Fitting a nanobody to a loop surface of bacterial serine acetyltransferase

A protein surface built from loops poses a double chemical problem. Its exposed backbone groups need hydrogen-bond partners once water is displaced, while the tyrosine, valine and leucine side chains among them need nonpolar cover. Our site, on bacterial serine acetyltransferase, is such a surface. The structures and binding effects discussed here are all computational predictions, with no experimental measurement behind them.

Target sequence: MLRKLNSLIKWIFSNDFRCGISYLRKRNIKFPHPIGIVIGKNVELGNNCTIYQNVTIGAKTEKDAKLKLYPKIGNNVVIGANALIIGDIKIGNNSYIGAGSVVLKDVDEGSVVVGNPAKVLR

Starting nanobody sequence: DVQLVESGGGLVQPGGSLRLSCAASGRTFSTYFYGWFRQAPGKAREFVVAILPNGVTADAVSLEGRFTISRDNAKNTVYLQINSLRPEDTAVYYCASGEQLAPGDDGSGIRADYWGQGTLVTVSS

Folding the sequences together gives this model.
């Protein structure tokens, strides 16, 4: 009980969850270090994703935000610390986004991407 | 914090198969990636294959899918199955791990935080 309340306090005061905390909890999103995270209002997330600290997921421009052109992220995706996921792009199920990656294009299901700009680890 | 010990290396004939093991001890976390790297004589260490905490795997394209990683969480052990062995696969094979997959110090390669001692695989007639 007390640990769960303390965790929720960290979510509220250390992050900008514009999509809503209820939305994230219903999808069982895990935040190993819930600090410095920004998730745009109309970002779509599947179930059981893990999102590390200082991650930004959002629309490319204010115009795109008004048109609800936000990232759509599948199930069981891991997003490493300091990653940027920007634009009307799809991140496939079971993908891994490496720490510090800048993701500006679609990521196929089951892919591992790293770098700025992000590229598939081959 | 994490200690990695490879085993299973040895002399094999071309076309053969070999399974390497990496026993992990110390503080092993379900959020770590595990991988295999290799270093041939006179060459730089190169990425072979990795398994990420969500189960996704990545392997070097140049190895044509001949290298498969798996993980047994109950035994804290990571395996490398090497099939269709070629003389060019002769190298010291290293198990490696880290908290998060990231590029190496110069923006190239892959950074790992923990490394095993290596096990030698020799492919010769």
């Amino acid at each position: 009980m007390l640990r769960k309340l303390n965790s929720l306090i960290k979510w509220i005061f250390s992050n900008d969850f514009r999509c809503g905390i209820s939305y994230l909890r219903k999808r069982n999103i895990k935040f190993p270090h819930p600090i410095g995270i920004v998730i745009g209002k109309n970002v779509e997330l599947g179930n059981n994703c893990t999102i590390y600290q200082n991650v930004t997921i959002g629309a490319k421009t204010e115009k795109d935000a008004k048109l609800k052109l936000y990232p759509k992220i599948g199930n069981n995706v891991v997003i490493g610390a300091n990653a940027l996921i920007i634009g009307d792009i799809k991140i496939g199920n079971n993908s891994y986004i490496g720490a510090g990656s800048v993701v500006l294009k679609d990521v196929d299901e089951g892919s591992v991407v790293v770098g700025n700009p992000a590229k598939v680890l081959r | 914090d994490v200690q990695l010990v490879e085993s299973g290396g040895g002399l094999v004939q071309p076309g053969g198969s070999l399974r390497l093991s990496c026993a992990a001890s110390g503080r092993t976390f379900s959020t770590y990636f595990y991988g295999w790297f290799r270093q041939a004589p006179g060459k730089a260490r190169e990425f072979v294959v990795a398994i990420l905490p969500n189960g996704v795997t990545a392997d070097a394209v140049s190895l044509e899918g001949r290298f498969t990683i798996s993980r047994d969480n109950a035994k804290n052990t990571v395996y490398l199955q090497i099939n269709s062995l070629r003389p060019e696969d002769t190298a010291v094979y290293y198990c490696a791990s880290g908290e998060q997959l990231a590029p190496g110090d110069d923006g190239s390669g892959i950074r790992a935080d923990y490394w095993g001692q290596g096990t030698l695989v020799t492919v010769s007639s």

Numbering is sequential along each chain, without an antibody scheme. At the outset, the binder's CDR2 lays Leu52, Pro53, Val56 and Ala58 over a target patch formed by Tyr96, Gly110, Val112 and Leu121, while its Asn54 hydrogen-bonds to the target's Asn76 and Ser95. In CDR3, the binder's Gln100 and Leu101 form hydrogen bonds with the target's Ala81, Tyr96 and Ala99. Each step mutates the best design so far, called the parent sequence, and is judged against it.

Step 1. For T31S, V56T, Q100E and I110V together, the predicted binding outlook is strongly negative. In the parent, binder Thr31 (CDR1) grazes target Tyr52, binder Val56 covers target Gly110 and Val112, and binder Ile110 (CDR3) meets target Leu121. Binder Gln100 lies against target Tyr52 and hydrogen-bonds to the Ala81 backbone. The variant has no reliable bound structure. Replacing an amide with a charged carboxylate could be costly, but no single mutation can be blamed. The parent stays.

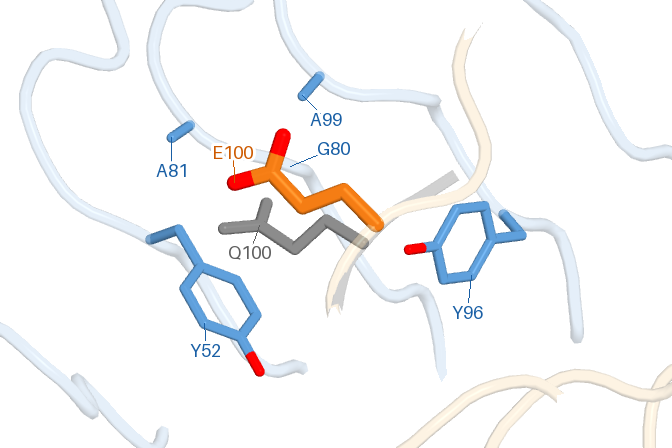
Q100E overlaid on the parent's pose near target Tyr52 and Ala81, with the old side chain gray, the new one orange and target residues blue. Each close-up shows one of several predicted models, with close polar atoms joined by dashes; only those that persist from model to model count as bonds in the text.

Step 2. When V56T alone is introduced into the parent sequence, predicted binding holds roughly steady. Threonine resembles valine in shape, with a hydroxyl replacing one methyl. This CDR2 residue keeps its contact with target Gly110, gives up Val112 and hydrogen-bonds to the Asn94 backbone. The polar gain seems to offset the nonpolar loss, and the mutation is not kept.

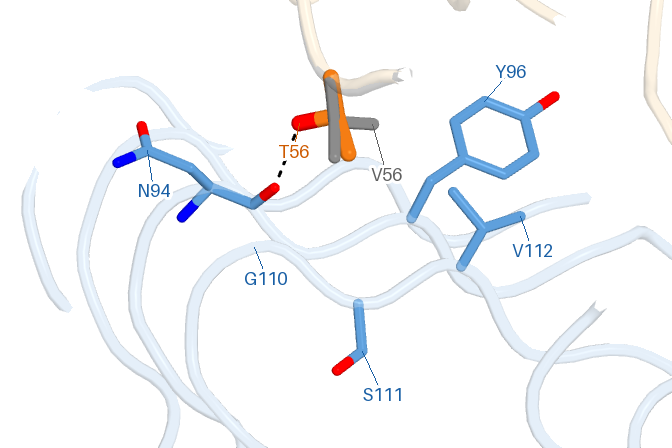
V56T beside target Asn94, Gly110 and Val112.

Step 3. In terms of predicted binding, L52R makes the binder far inferior to the parent sequence. Binder Leu52 rests on the ring of target Tyr96 and on Val112, whereas the arginine variant cannot be placed with confidence. A long, charged side chain probably pays heavily for shedding water against this nonpolar patch. Leucine stays.

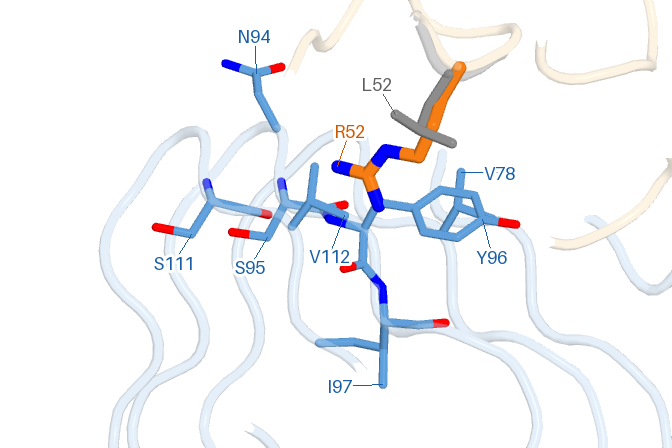
L52R overlaid on the parent's pose near target Tyr96 and Val112.

Step 4. P103N is expected to render the binder more potent than the parent sequence. In CDR3, Pro103 contacts target Val114; asparagine keeps that contact and extends it to Gly115. No new hydrogen bond appears, so the benefit may come from the wider contact or from freeing a backbone that proline constrained. P103N enters the parent sequence.

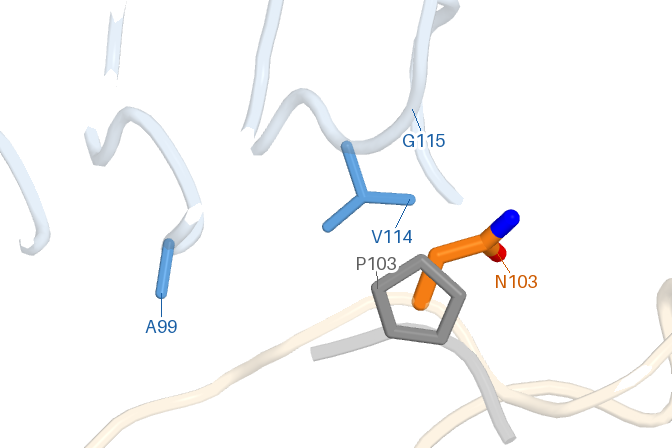
P103N beside target Val114 and Gly115.

Step 5. If V56T goes ahead on this new background, the parent sequence is predicted to remain much the better binder. Valine covers target Gly110 and Val112 as before, but this time the threonine variant yields no trustworthy complex. The contacts do not explain the difference from step 2, a warning that a mutation's predicted effect may not transfer between backgrounds. Valine is retained.

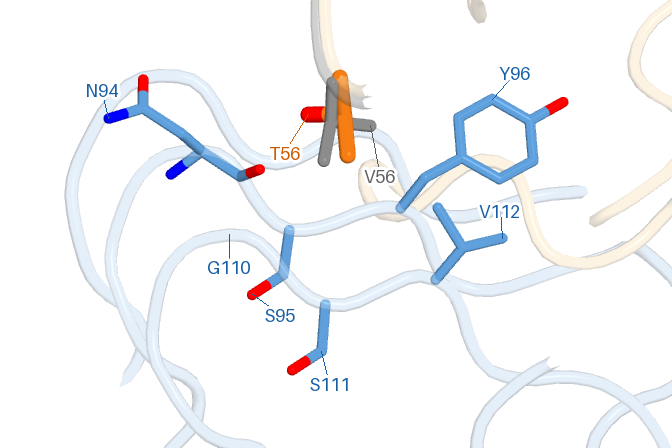
V56T overlaid on the parent's pose near target Asn94, Gly110 and Val112.

Step 6. When introduced into this binder, Q100M severely impairs predicted binding. The binder's glutamine both lies against target Tyr52 and hydrogen-bonds to the Ala81 backbone. Methionine has similar reach but no amide, and its complex is left uncertain. The polar tip therefore seems to matter, which would also fit the glutamate in step 1, since a carboxylate cannot donate a hydrogen bond. Glutamine stays.

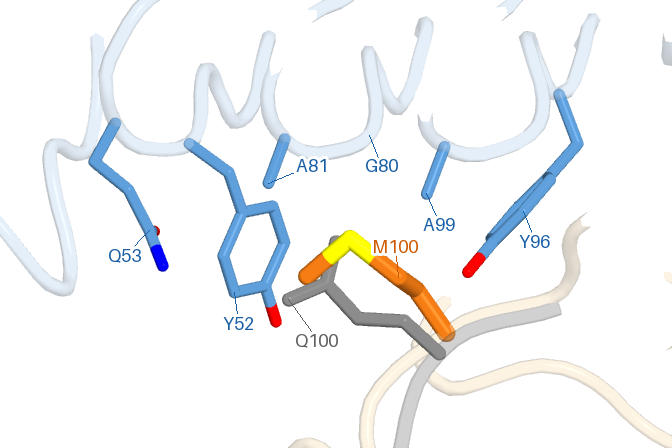
Q100M near target Tyr52 and Ala81.

Step 7. For L52P, T57N, L101F and A102L combined, the computed binding outlook is very poor. Two well-seated binder residues change: Leu52, on target Tyr96 and Val112, and Leu101, on target Tyr96 and Val114. The others make only glancing contact, binder Thr57 with target Gly110 and Val112, and binder Ala102 with target Ala99 and Val114. No dependable binding mode emerges, so we cannot apportion the damage. The set is dropped.

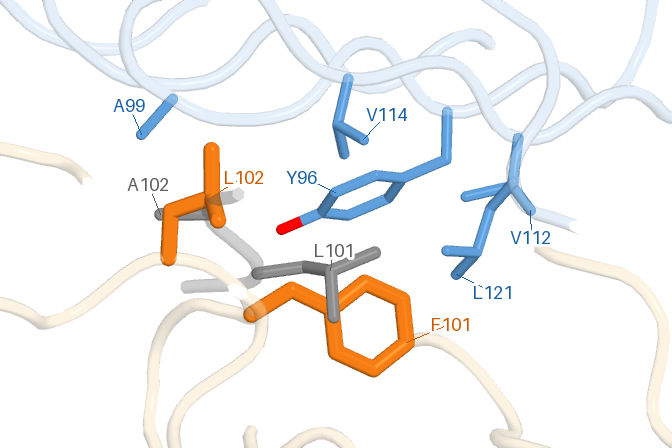
L101F and A102L overlaid on the parent's pose near target Tyr96, Ala99 and Val114.

Step 8. When V56S, T57I, L101F and A102F enter the parent sequence, predicted binding declines. Binder Phe101 preserves the backbone hydrogen bonds to target Tyr96 and Ala99 and spreads onto Val112 and Leu121. Binder Phe102 and Gln100 settle against target Ala99, and binder Asp59 meets target Arg122. However, the smaller Ser56 only brushes the patch that valine covered, Ile57 adds little, and binder Asn103 loses target Gly115. Those losses may outweigh the gains; added contact does not guarantee a better design. The parent stands.

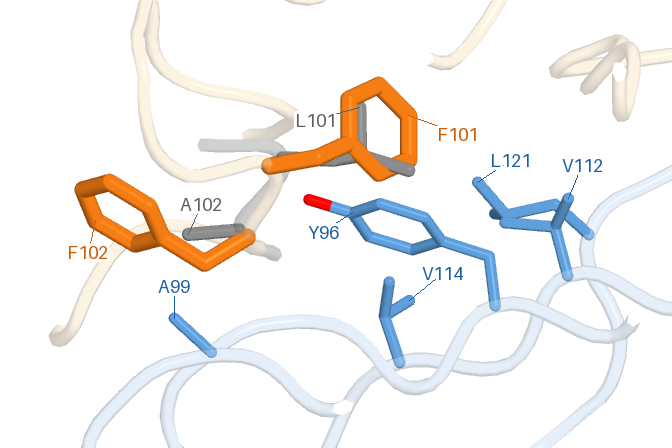
L101F and A102F among target Tyr96, Ala99, Val112, Val114 and Leu121.

Step 9. As a predicted binder, the variant carrying N54Q, V56G, T57I and D59S falls far below the parent sequence. All lie in CDR2, where Asn54 hydrogen-bonds to target Asn76 and Ser95 and rests on Val78. Glutamine may be too long for that arrangement, and glycine removes Val56's nonpolar cover. Binder Thr57 and Asp59 are marginal, the latter skimming target Leu121 and Arg122. The variant's position is unresolved, so these explanations remain conjecture. Nothing is kept.

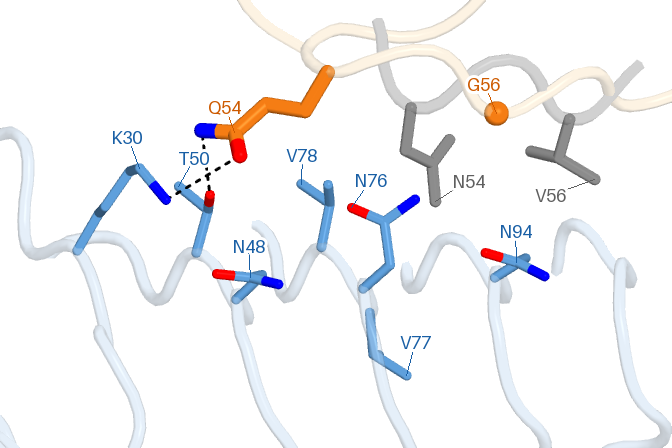
N54Q and V56G near target Asn76, Val78 and Asn94.

Step 10. L52P alone is predicted to leave the binder far less potent than the parent sequence. Leucine's contact with target Tyr96 and Val112 gives way to no convincing complex. Proline has less reach and, next to the binder's Pro53, may distort CDR2. This mutation could by itself account for step 7. It is discarded.

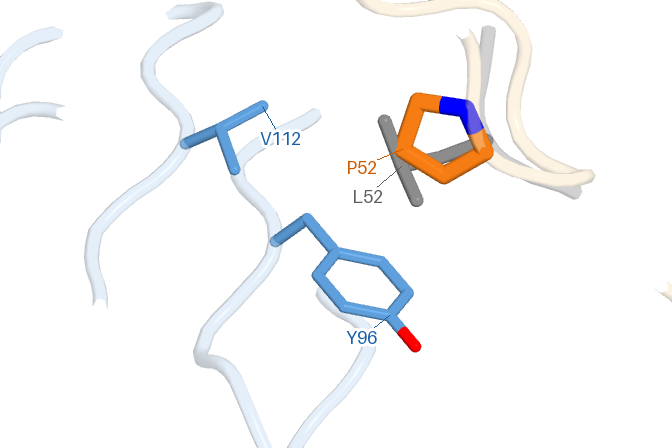
L52P beside target Tyr96 and Val112.

Step 11. If E99L goes ahead, the parent sequence is expected to remain the better binder. The binder's Glu99, in CDR3, lightly touches target His33, and leucine finds no lasting partner. So small a contact hardly explains the decline; the glutamate may help through its charge or by supporting the loop's shape. It stays.

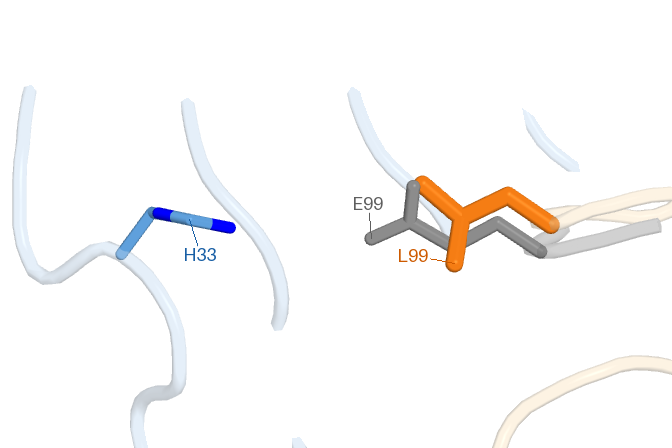
E99L with target His33.

Step 12. Introduced together, N54W, A58G, L101Y and I110E sharply impair predicted binding. Tryptophan puts a bulky ring where binder Asn54 hydrogen-bonds to the target, and glycine removes the methyl that binder Ala58 sets against target Val112 and Leu121. Tyrosine adds bulk and a hydroxyl near target Tyr96 and Val114, while glutamate puts a charge where binder Ile110 covers target Leu121. Any of these could explain why no credible complex results. The parent is unchanged.

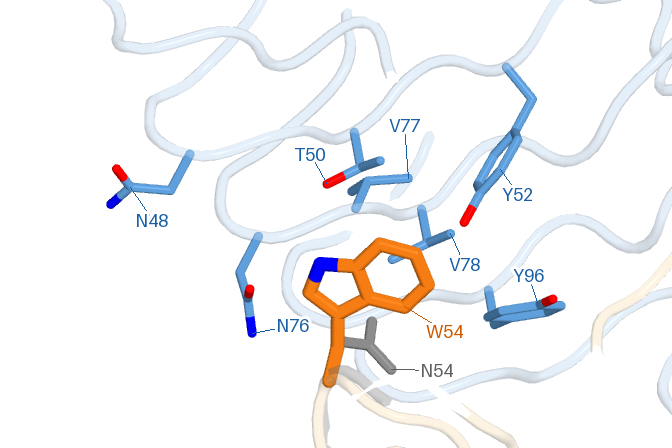
N54W overlaid on the parent's pose near target Asn76 and Val78.

Step 13. For L52F, V56T, N103E and S108G together, the predicted binding outlook is positive. Binder Phe52 covers target Tyr96 and Val112 as leucine did, now with an aromatic ring. Binder Thr56 trades target Val112 for the Asn94 backbone hydrogen bond, as in step 2. Binder Glu103 keeps target Gly115 but loses Val114. In CDR3, Gly108 grazes target Leu121 where serine had no steady partner, and the framework's Phe47 gains target Arg122. The larger ring may compensate for threonine's retreat from Val112, but no mutation is isolated here. All four join the parent sequence.

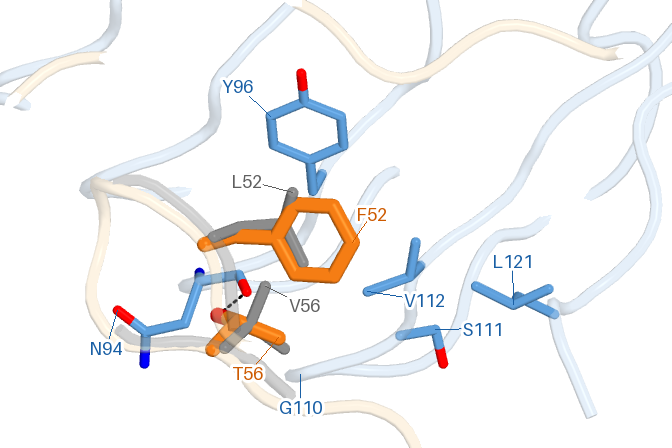
V56T and L52F near target Asn94, Tyr96, Gly110 and Val112.

Step 14. When F52N is introduced into the parent sequence, predicted binding drops steeply. The ring covering target Tyr96 and Val112 becomes a small polar amide, and the complex is no longer well defined. Together with arginine and proline, this suggests that binder position 52 needs a sizeable hydrophobic side chain. Phenylalanine stays.

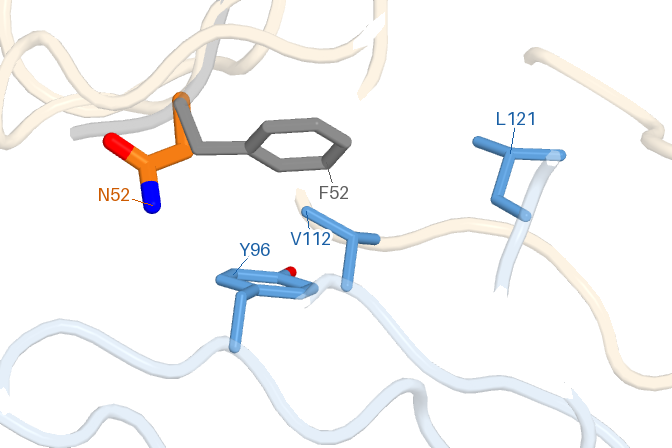
F52N overlaid on the parent's pose near target Tyr96 and Val112.

Step 15. In terms of predicted binding, A102L makes the binder superior to the parent sequence. In CDR3, alanine only skims target Ala99 and Val114, whereas leucine sits firmly against Ala99. The added nonpolar contact plausibly explains the gain, even though binder Phe47 loses target Arg122. The same mutation appeared in step 7, where its companions apparently masked any benefit. It is kept.

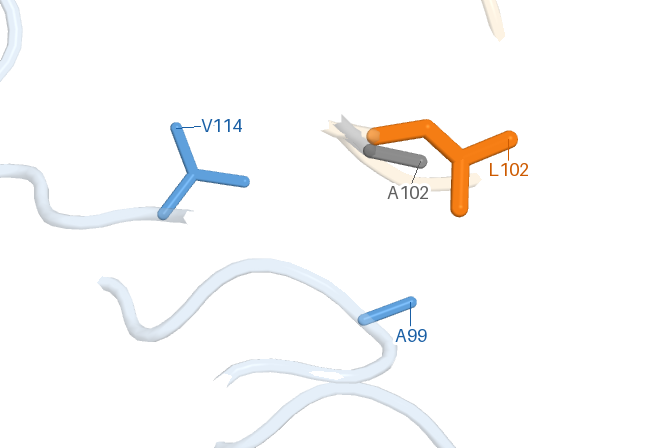
A102L beside target Ala99 and Val114.

The design from step 15 is the best overall. It differs from the start by L52F, V56T, A102L, P103E and S108G, and is predicted to bind far better, with a confidently modelled interface.

Final nanobody sequence: DVQLVESGGGLVQPGGSLRLSCAASGRTFSTYFYGWFRQAPGKAREFVVAIFPNGTTADAVSLEGRFTISRDNAKNTVYLQINSLRPEDTAVYYCASGEQLLEGDDGGGIRADYWGQGTLVTVSS

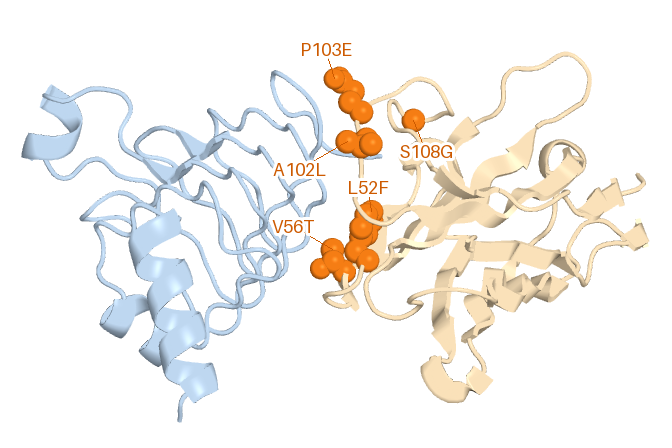
The final complex, with the target pale blue, the binder pale orange and side chains that differ from the start as orange spheres.

What does this target want from a binder? The predictions favor nonpolar cover over its Tyr96, Val112, Val114 and Leu121. The binder supplies this through leucine or phenylalanine at position 52, supported by Phe47, Pro53, Ala58, Leu101 and Ile110. Leucine is also favored over alanine at binder position 102, against target Ala99.

Around that cover, the predictions favor keeping the hydrogen bonds to the target's backbone: binder Asn54 to target Asn76 and Ser95, binder Gln100 to target Ala81, and the binder's Leu101 backbone to target Tyr96 and Ala99. Asn54 and Leu101 are changed only in groups, so their case is less direct. Binder position 103 accepts asparagine or glutamate against target Gly115, and position 56 takes valine or, in some backgrounds, threonine.

The predictions disfavor arginine, asparagine or proline at binder position 52, methionine in place of Gln100, and leucine in place of the binder's Glu99.